The target is a flagellar basal body-associated FliL family protein from Campylobacter.

Target sequence: FHKNYFYSLDPFILNLPQVGRQKYIRCTIELELIKEISLEDFTKISPVIRDTIIQTILAKEIQEIEFSNFKLELQRELVKKINEKLGNKLIK

Starting antibody Fv, with its heavy chain (HC) and light chain (LC) each numbered sequentially: VH: QVQLQESGPGLVKPSQTLSLSCTVSGGSISEGLYFWSWIRQYPGKGLEWIGYIFLSSLEDYNPSLKSRITISQHTSENQFSLKLNSVTVADTAVYYCARTEISPDKQNAFDIWGQGTMVTVSS VL: QSVLTQPPSASGSPGQSVTISCTGTSSVDLGYSYVSWYQHHPGKAPKLIISEDNRRSSGVPDRFSGSKSGNTASLTVSGLQAEDEAEYYCSSLDDDFHWVFGGGTKLTVL

Here is the predicted structure of the unmutated complex.
Amino acid sequence: FHKNYFYSLDPFILNLPQVGRQKYIRCTIELELIKEISLEDFTKISPVIRDTIIQTILAKEIQEIEFSNFKLELQRELVKKINEKLGNKLIK
Amino acid sequence: QVQLQESGPGLVKPSQTLSLSCTVSGGSISEGLYFWSWIRQYPGKGLEWIGYIFLSSLEDYNPSLKSRITISQHTSENQFSLKLNSVTVADTAVYYCARTEISPDKQNAFDIWGQGTMVTVSS
Amino acid sequence: QSVLTQPPSASGSPGQSVTISCTGTSSVDLGYSYVSWYQHHPGKAPKLIISEDNRRSSGVPDRFSGSKSGNTASLTVSGLQAEDEAEYYCSSLDDDFHWVFGGGTKLTVL
């Protein structure tokens, strides 16, 4: 019997850095934690998680975003960076 | 100005439980996003991370010590504590408490340390 | 024993530069984890000097600098002064996100 702990972040709308053109990504992110935490505690850490996601996406060049594996590789990178920022293996 | 101070017995007999407290002053242990860690240094040797507590209930421990450690937060006393069971001479060390801050603009690092307390395990 | 490898000692004359290395082992790849550096004078608390590989902590002189290439991080102390004589530790998170420290480097100012 597996326990899964899912927590949702508010949707993201990000302006991609591109000279002469405005491009936007809208995404929704749901996090799966290895441990249950209260909604109150998740609310405390969500700004740090949200900022880490934003900074990671904004650091991407347009060519990287157009690769077919971008979504999977972004997911792997986000898990690593969020856990490193939190100093804990909390997200899977 | 946040400060950390370790307290507890300086001498513990083998097989007993070592109990230490860390008092936080100049700030609240429950405000902000902080990991509260214990770290030790064996005489003449390097530093060893023991474990931390986060959000009063999320703990993690050095695997080599995990079976013997309990770290707890005592919010009303503005303290967190270490219990280390079944001590031996190998647990003789200076014990530090330390803090790691998390924020959007900071990386985890031990930015505030206590002065350390010497614990000797001896008959 | 140490998960991060540091030379046990380093030395330099006043005004010179010294570099202390920190290399990951099989359980820690420093290419995937930030490195922090601590200065420790015996009998005192350790002091954070570098975080995020190369970010100086508040109040740390700019003669302390950090860098990282691949699995090796470096702390450079330029313009050596007598007060720089201390033990220096690198630290990072291992693959299970547990904190590890290097074995420490005793810096002697000649």
């Amino acid at each position: 019997f597996h326990k899964n702990y899912f927590y949702s972040l508010d949707p993201f709308i990000l302006n991609l850095p591109q000279v002469g053109r405005q491009k936007y990504i809208r995404c929704t992110i749901e996090l799966e934690l290895i441990k249950e935490i209260s909604l109150e505690d998740f609310t405390k850490i969500s700004p740090v998680i949200r900022d880490t996601i934003i900074q990671t996406i904004l650091a991407k060049e347009i060519q990287e975003i157009e690769f077919s594996n971008f979504k999977l590789e972004l997911q792997r990178e986000l898990v690593k960076k969020i856990n490193e920022k939190l100093g804990n293996k909390l997200i899977k | 100005q946040v400060q950390l101070q370790e307290s507890g017995p300086g001498l513990v007999k083998p097989s007993q439980t070592l109990s230490l407290s860390c008092t936080v002053s100049g700030g609240s242990i429950s405000e902000g996003l902080y990991f509260w860690s214990w770290i030790r240094q064996y005489p003449g040797k390097g530093l060893e991370w023991i474990g931390y507590i986060f959000l009063s209930s999320l703990e993690d421990y050095n695997p080599s010590l995990k079976s013997r450690i309990t770290i707890s937060q005592h919010t009303s006393e503005n303290q967190f504590s270490l219990k280390l069971n079944s001590v031996t001479v190998a647990d003789t060390a200076v014990y530090y408490c330390a803090r790691t801050e998390i924020s959007p603009d900071k990386q985890n690092a031990f930015d505030i340390w206590g002065q350390g307390t010497m614990v000797t395990v001896s008959s | 024993q140490s998960v991060l490898t540091q030379p046990p000692s380093a030395s330099g004359s006043p005004g010179q530069s010294v570099t202390i290395s920190c290399t990951g082992t099989s359980s820690v790849d420093l290419g995937y984890s930030y490195v922090s550096w601590y200065q420790h004078h015996p009998g005192k608390a350790p002091k954070l000097i570098i975080s995020e590989d190369n970010r100086r902590s508040s109040g740390v002189p700019d003669r302390f600098s950090g860098s990282k290439s691949g699995n090796t991080a470096s702390l450079t102390v330029s313009g050596l002064q007598a007060e720089d004589e201390a033990e220096y530790y690198c630290s990072s998170l291992d693959d299970d996100f547990h904190w590890v420290f290097g074995g420490g480097t005793k810096l002697t100012v000649l």

Every structure and effect on binding here is a prediction model's guess, presumably a reasonable one, and nothing has been measured.

What happens if we make HC Q107->M, in CDR-H3? Predicted affinity stays about the same, so the starting design remains the incumbent, our best so far. The glutamine only grazes target E84 and K85, and methionine finds no lasting contact, so there seems little to lose.

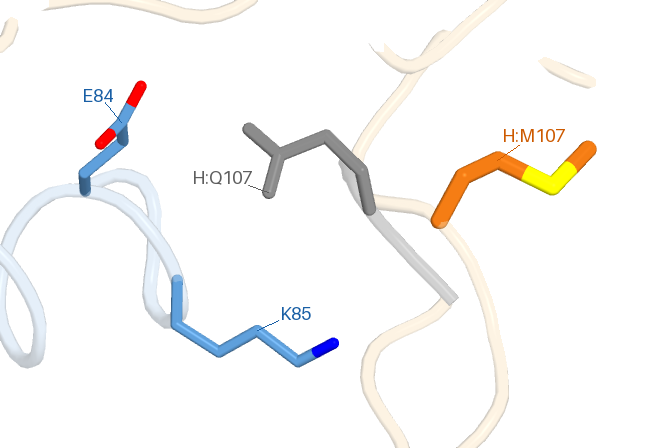
HC Q107->M near target E84 and K85, with the old side chain gray, the new one orange and target residues blue. Here and below, any dashes link polar atoms that lie close in one sampled model; some don't hold up in repeat predictions, and the text doesn't count them.

How about LC Y32->H, in CDR-L1? Computed binding hardly moves, and the incumbent stays. Tyrosine rests against target K80, whereas the smaller histidine just brushes K80 and E84. HC F35 also loses contact with target N88, but neither loss appears to matter much.

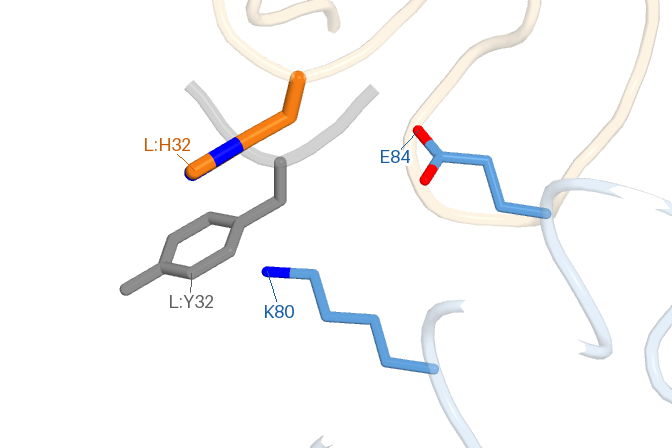
LC Y32->H beside target K80 and E84.

What does LC F97->G do in CDR-L3? It is expected to reduce affinity, and we keep phenylalanine. The ring lies against target N83, E84, N88 and K89, and with glycine the antibody can no longer be placed on the target with confidence. Removing a broad packing surface and loosening the loop could both contribute.

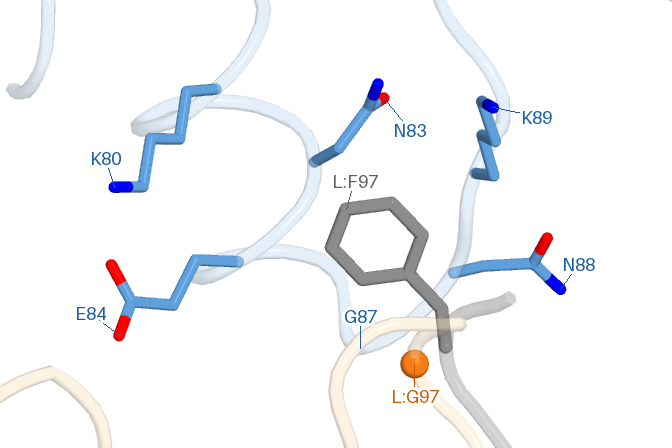
LC F97->G among target K80, N83, E84, G87, N88 and K89.

And HC Y52->S, in CDR-H2? Predicted affinity rises, making this the new incumbent. Tyrosine packs against target N88 and hydrogen bonds to both N88 and the G87 backbone, while serine holds no steady contact. The gains come elsewhere: the HC P104 backbone hydrogen bonds to target K85, HC N108 bonds to the backbone of target E84, and LC L93 packs against E84. Perhaps removing the bulky ring lets the other loops settle closer.

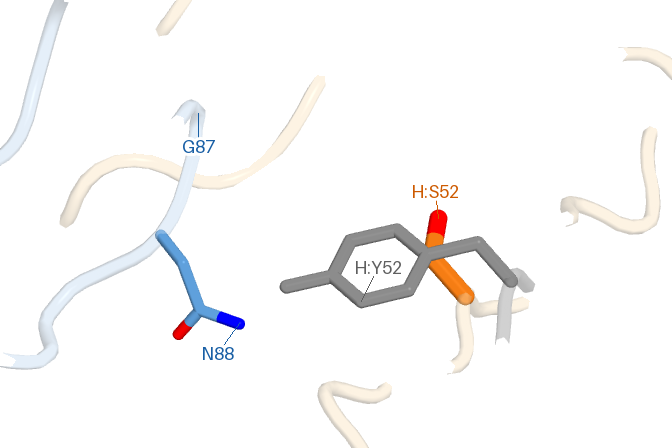
HC Y52->S beside target G87 and N88.

With serine in place, how does HC Q107->M fare? It scores level with the incumbent and is not kept. Methionine now lies against target E84 and K85, which glutamine only skims, and the LC Y32 backbone gains a hydrogen bond to target K80. More contacts need not mean tighter predicted binding.

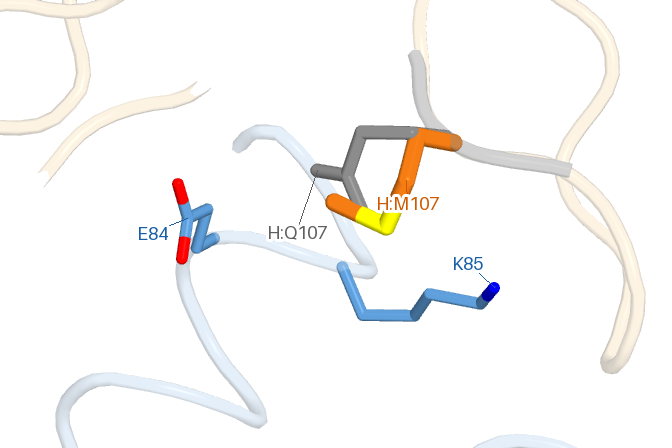
HC Q107->M alongside target E84 and K85.

What about the next residue along CDR-H3, with HC N108->P? Computed binding goes up sharply, and proline joins the incumbent. Asparagine hydrogen bonds to the backbone of target E84 and K85; proline instead packs against K85 and G87. Target G87 also gains packing from LC L93 and a hydrogen bond to its backbone from LC W99, while the LC Y32 backbone bonds to target K80. In exchange, HC F35 leaves target L86 and N88, and HC S103 loses its backbone bond to target K85.

Glycine has no side chain, so a partner can approach its backbone closely. A plausible reading is that rigid proline holds CDR-H3 in a shape that lets both chains close around target G87.

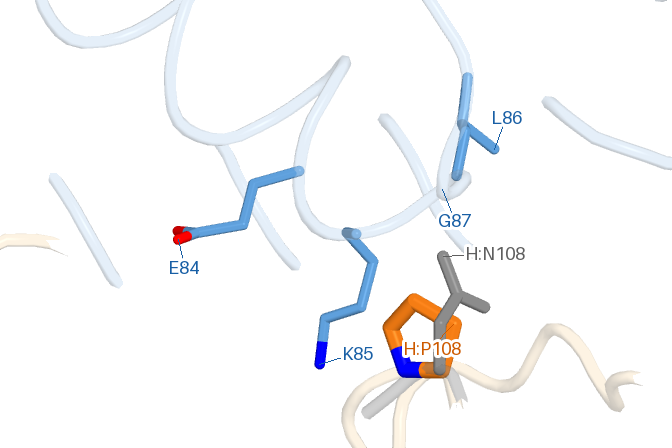
HC N108->P near target E84, K85, L86 and G87.

Suppose we combine LC Y34->E in CDR-L1 with LC L93->F and LC F97->Y in CDR-L3? Predicted affinity falls steeply, and the incumbent stands. LC Y34 packs against target E84, but glutamate makes no stable contact, possibly because the two acids repel. Phenylalanine at LC 93 keeps leucine's contact with target G87 but not E84, and tyrosine at LC 97 trades target K80 for E84 and N88. Target G87 also loses its HC P108 packing and LC W99 hydrogen bond. This trial alone cannot divide the blame.

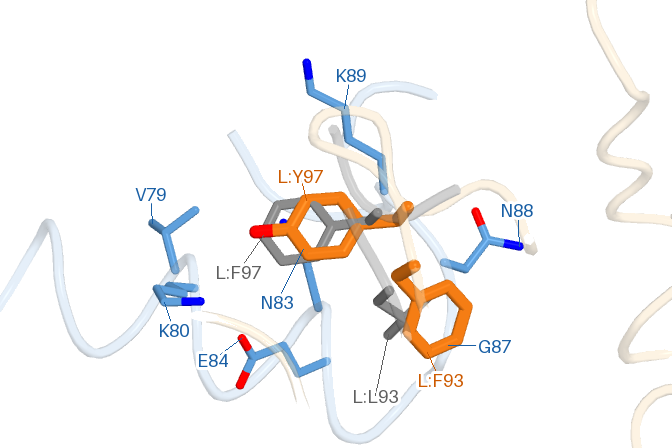
LC F97->Y and LC L93->F, with target residues including N83, E84, G87, N88 and K89.

What does LC F97->Y do alone? It is predicted to be harmless but no help, so phenylalanine stays. Both rings cover target N83 and K89, with tyrosine touching N88 in place of K80. The previous fall therefore probably involves the other two substitutions, separately or in combination.

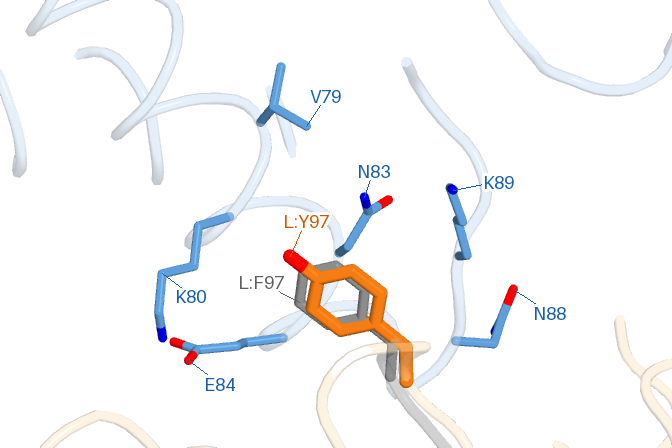
LC F97->Y among target V79, K80, N83, E84, N88 and K89.

Back in CDR-H3, what follows from HC P108->I? Computed binding goes down, and we retain proline. Isoleucine only skims target E84 through G87, where proline sits snugly against K85 and G87. LC L93 and LC W99 both lose their hold on target G87, and a new salt bridge from LC D96 to target K89 evidently does not compensate. This suggests that proline's shape matters more than simply being nonpolar.

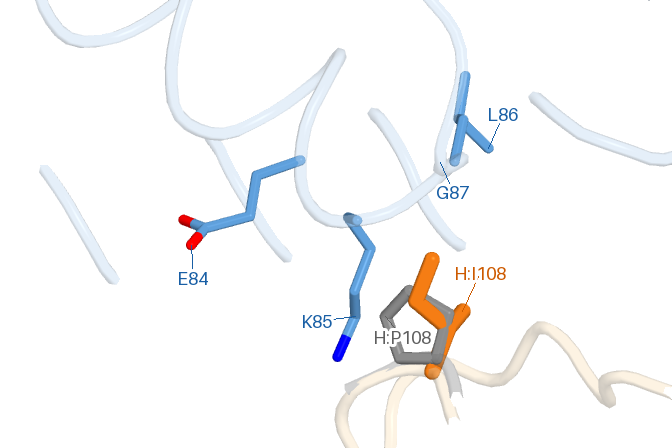
HC P108->I near target E84, K85, L86 and G87.

What if HC L58->Y in CDR-H2, HC P104->E in CDR-H3 and LC F97->Y come together? Predicted affinity is essentially unchanged, and none is carried forward. HC 58 shifts from target K35 and I37 to K35 and L90, adding a hydrogen bond to the K89 backbone. Glutamate at HC 104 keeps proline's contacts with target V48, D51 and K85, but puts a negative charge beside the acidic D51. LC 97 keeps its partners. Gains and costs may cancel, or all may be small.

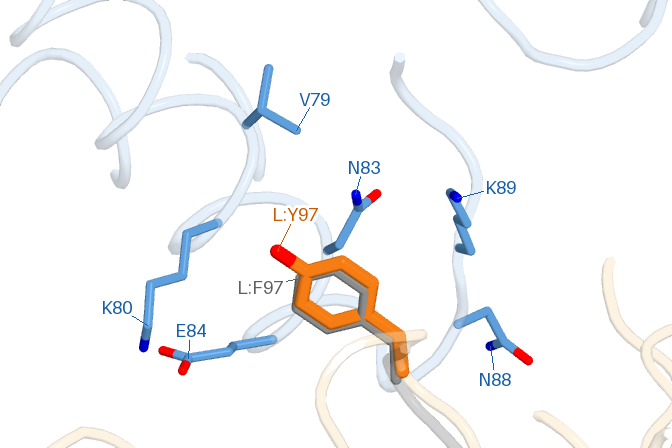
LC F97->Y, with target residues including K80, N83 and K89.

How does the design respond to HC F35->L in CDR-H1, together with HC L58->V and HC P104->R? The set is expected to enhance affinity, and all three enter the incumbent. HC 35 moves from target G87 to N88, and HC 58 from target K35 and I37 to L90. Arginine preserves the packing against target V48 and D51 and the backbone bond to K85. Its charge may suit D51, although no salt bridge appears.

Nearby, the HC S30 backbone bonds to target K44, HC F54 reaches target N88 and HC L55 reaches target I37, while HC I102 loses target V48. No single substitution can take the credit.

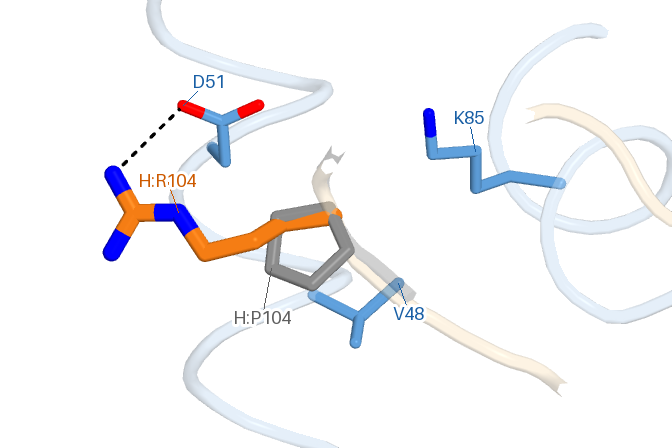
HC P104->R beside target V48, D51 and K85.

What does LC Y32->H do in this setting? Computed binding holds steady, and tyrosine stays. Either residue hydrogen bonds to target K80 through its own backbone, which may explain why the choice of ring matters so little.

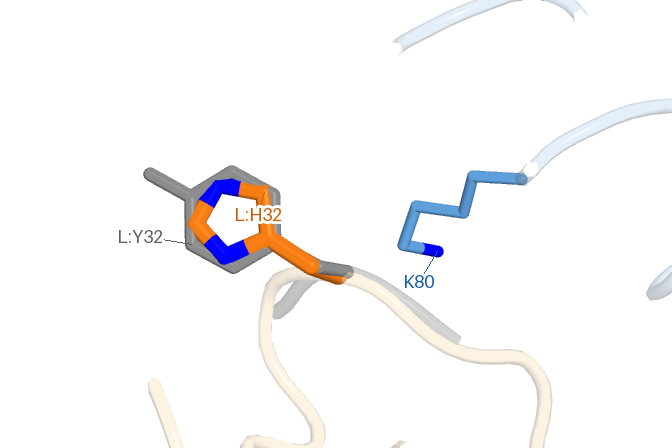
LC Y32->H next to target K80.

What should we expect from HC L33->I in CDR-H1, with HC R104->E and HC Q107->R? The trial scores about even with the incumbent, which we keep. Isoleucine covers target K44 and I45 as leucine does. Glutamate retains arginine's contacts and adds target P47, but sits near the like-charged D51, while arginine at HC 107 approaches the like-charged target K85. Elsewhere, backbone hydrogen bonds are gained and some packing is lost. The contacts do not clearly explain the tie, which cautions against crediting the earlier gain to the charge of HC R104.

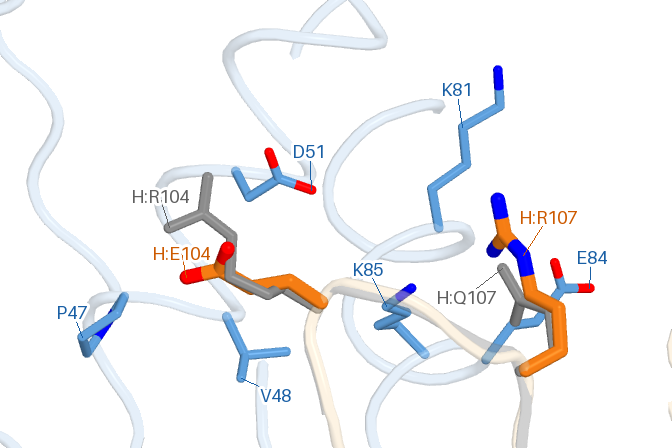
HC R104->E and HC Q107->R, with target P47, V48, D51, K81, E84 and K85.

And if we lengthen an acid in CDR-H3, with HC D105->E? The substitution is predicted to be neutral and is left behind. Both side chains lie at the fringe of target K85, so the extra carbon apparently reaches nothing useful.

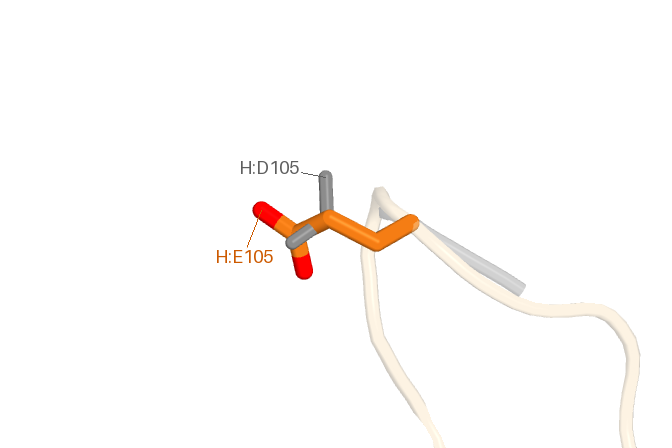
HC D105->E, with no target residue close enough to be drawn.

What comes of LC L93->Y? Predicted affinity stays roughly where it is, and leucine remains. Leucine touches target E84 and G87, whereas tyrosine packs against E84 and hydrogen bonds to it, and LC D96 gains a salt bridge to target K89. These polar gains may merely offset the lost G87 packing.

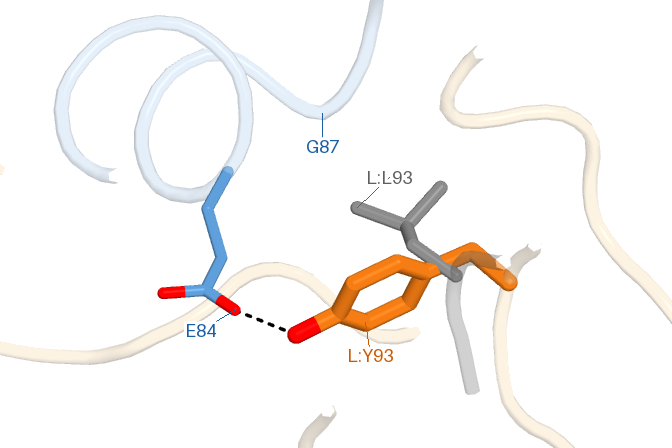
LC L93->Y beside target E84 and G87.

How does HC L55->I, in CDR-H2, compare? It leaves computed binding much the same, so the incumbent holds. Leucine spans target I37, D41 and I45, and isoleucine keeps only the first two, while HC L35 picks up target G87. Either branched hydrophobic side chain seems to serve.

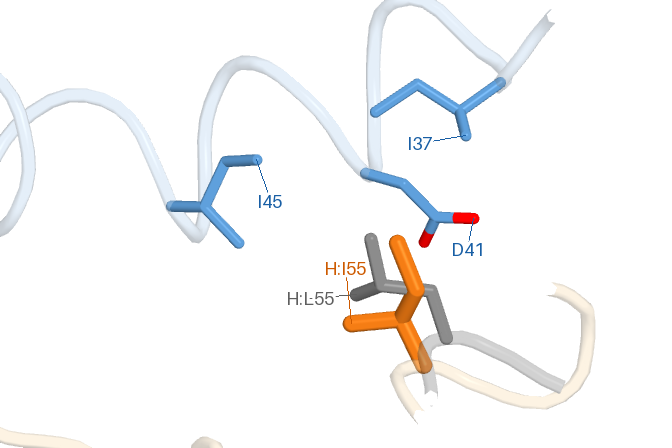
HC L55->I near target I37, D41 and I45.

The best design overall carries HC F35->L, Y52->S, L58->V, P104->R and N108->P, with the LC unchanged. Its predicted affinity is far above that of the start, and its interface is modelled with confidence.

Final sequence: VH: QVQLQESGPGLVKPSQTLSLSCTVSGGSISEGLYLWSWIRQYPGKGLEWIGSIFLSSVEDYNPSLKSRITISQHTSENQFSLKLNSVTVADTAVYYCARTEISRDKQPAFDIWGQGTMVTVSS VL: QSVLTQPPSASGSPGQSVTISCTGTSSVDLGYSYVSWYQHHPGKAPKLIISEDNRRSSGVPDRFSGSKSGNTASLTVSGLQAEDEAEYYCSSLDDDFHWVFGGGTKLTVL

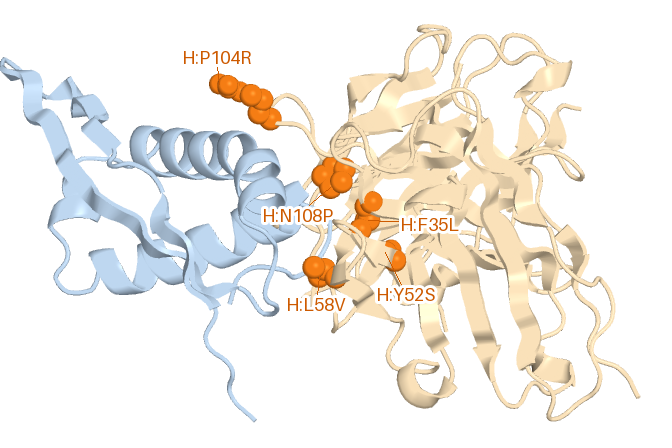
The whole final complex, with the target pale blue, the binder pale orange and side chains that differ from the start as orange spheres.

So what does this target want from a binder? The predictions favor a close fit around the helix end and loop from target N83 to K89. That means proline at HC 108 over asparagine or isoleucine, small serine over tyrosine at HC 52, and an aromatic ring at LC 97. The hydrogen bond from LC W99 to the target G87 backbone looks worth preserving, since it arrives with the largest predicted gain and vanishes in two predicted losses.

Alongside this, the favored design lays hydrophobic HC L33, F54 and L55 around target I45. Leucine at HC 35, valine at HC 58 and arginine at HC 104 are supported only as a group, while LC 32, HC 105 and HC 107 tolerate the substitutions tried. The predictions argue against glycine at LC 97, against changing LC Y34 to glutamate together with LC L93 to phenylalanine, and against assuming that an added hydrogen bond or salt bridge is a gain in itself.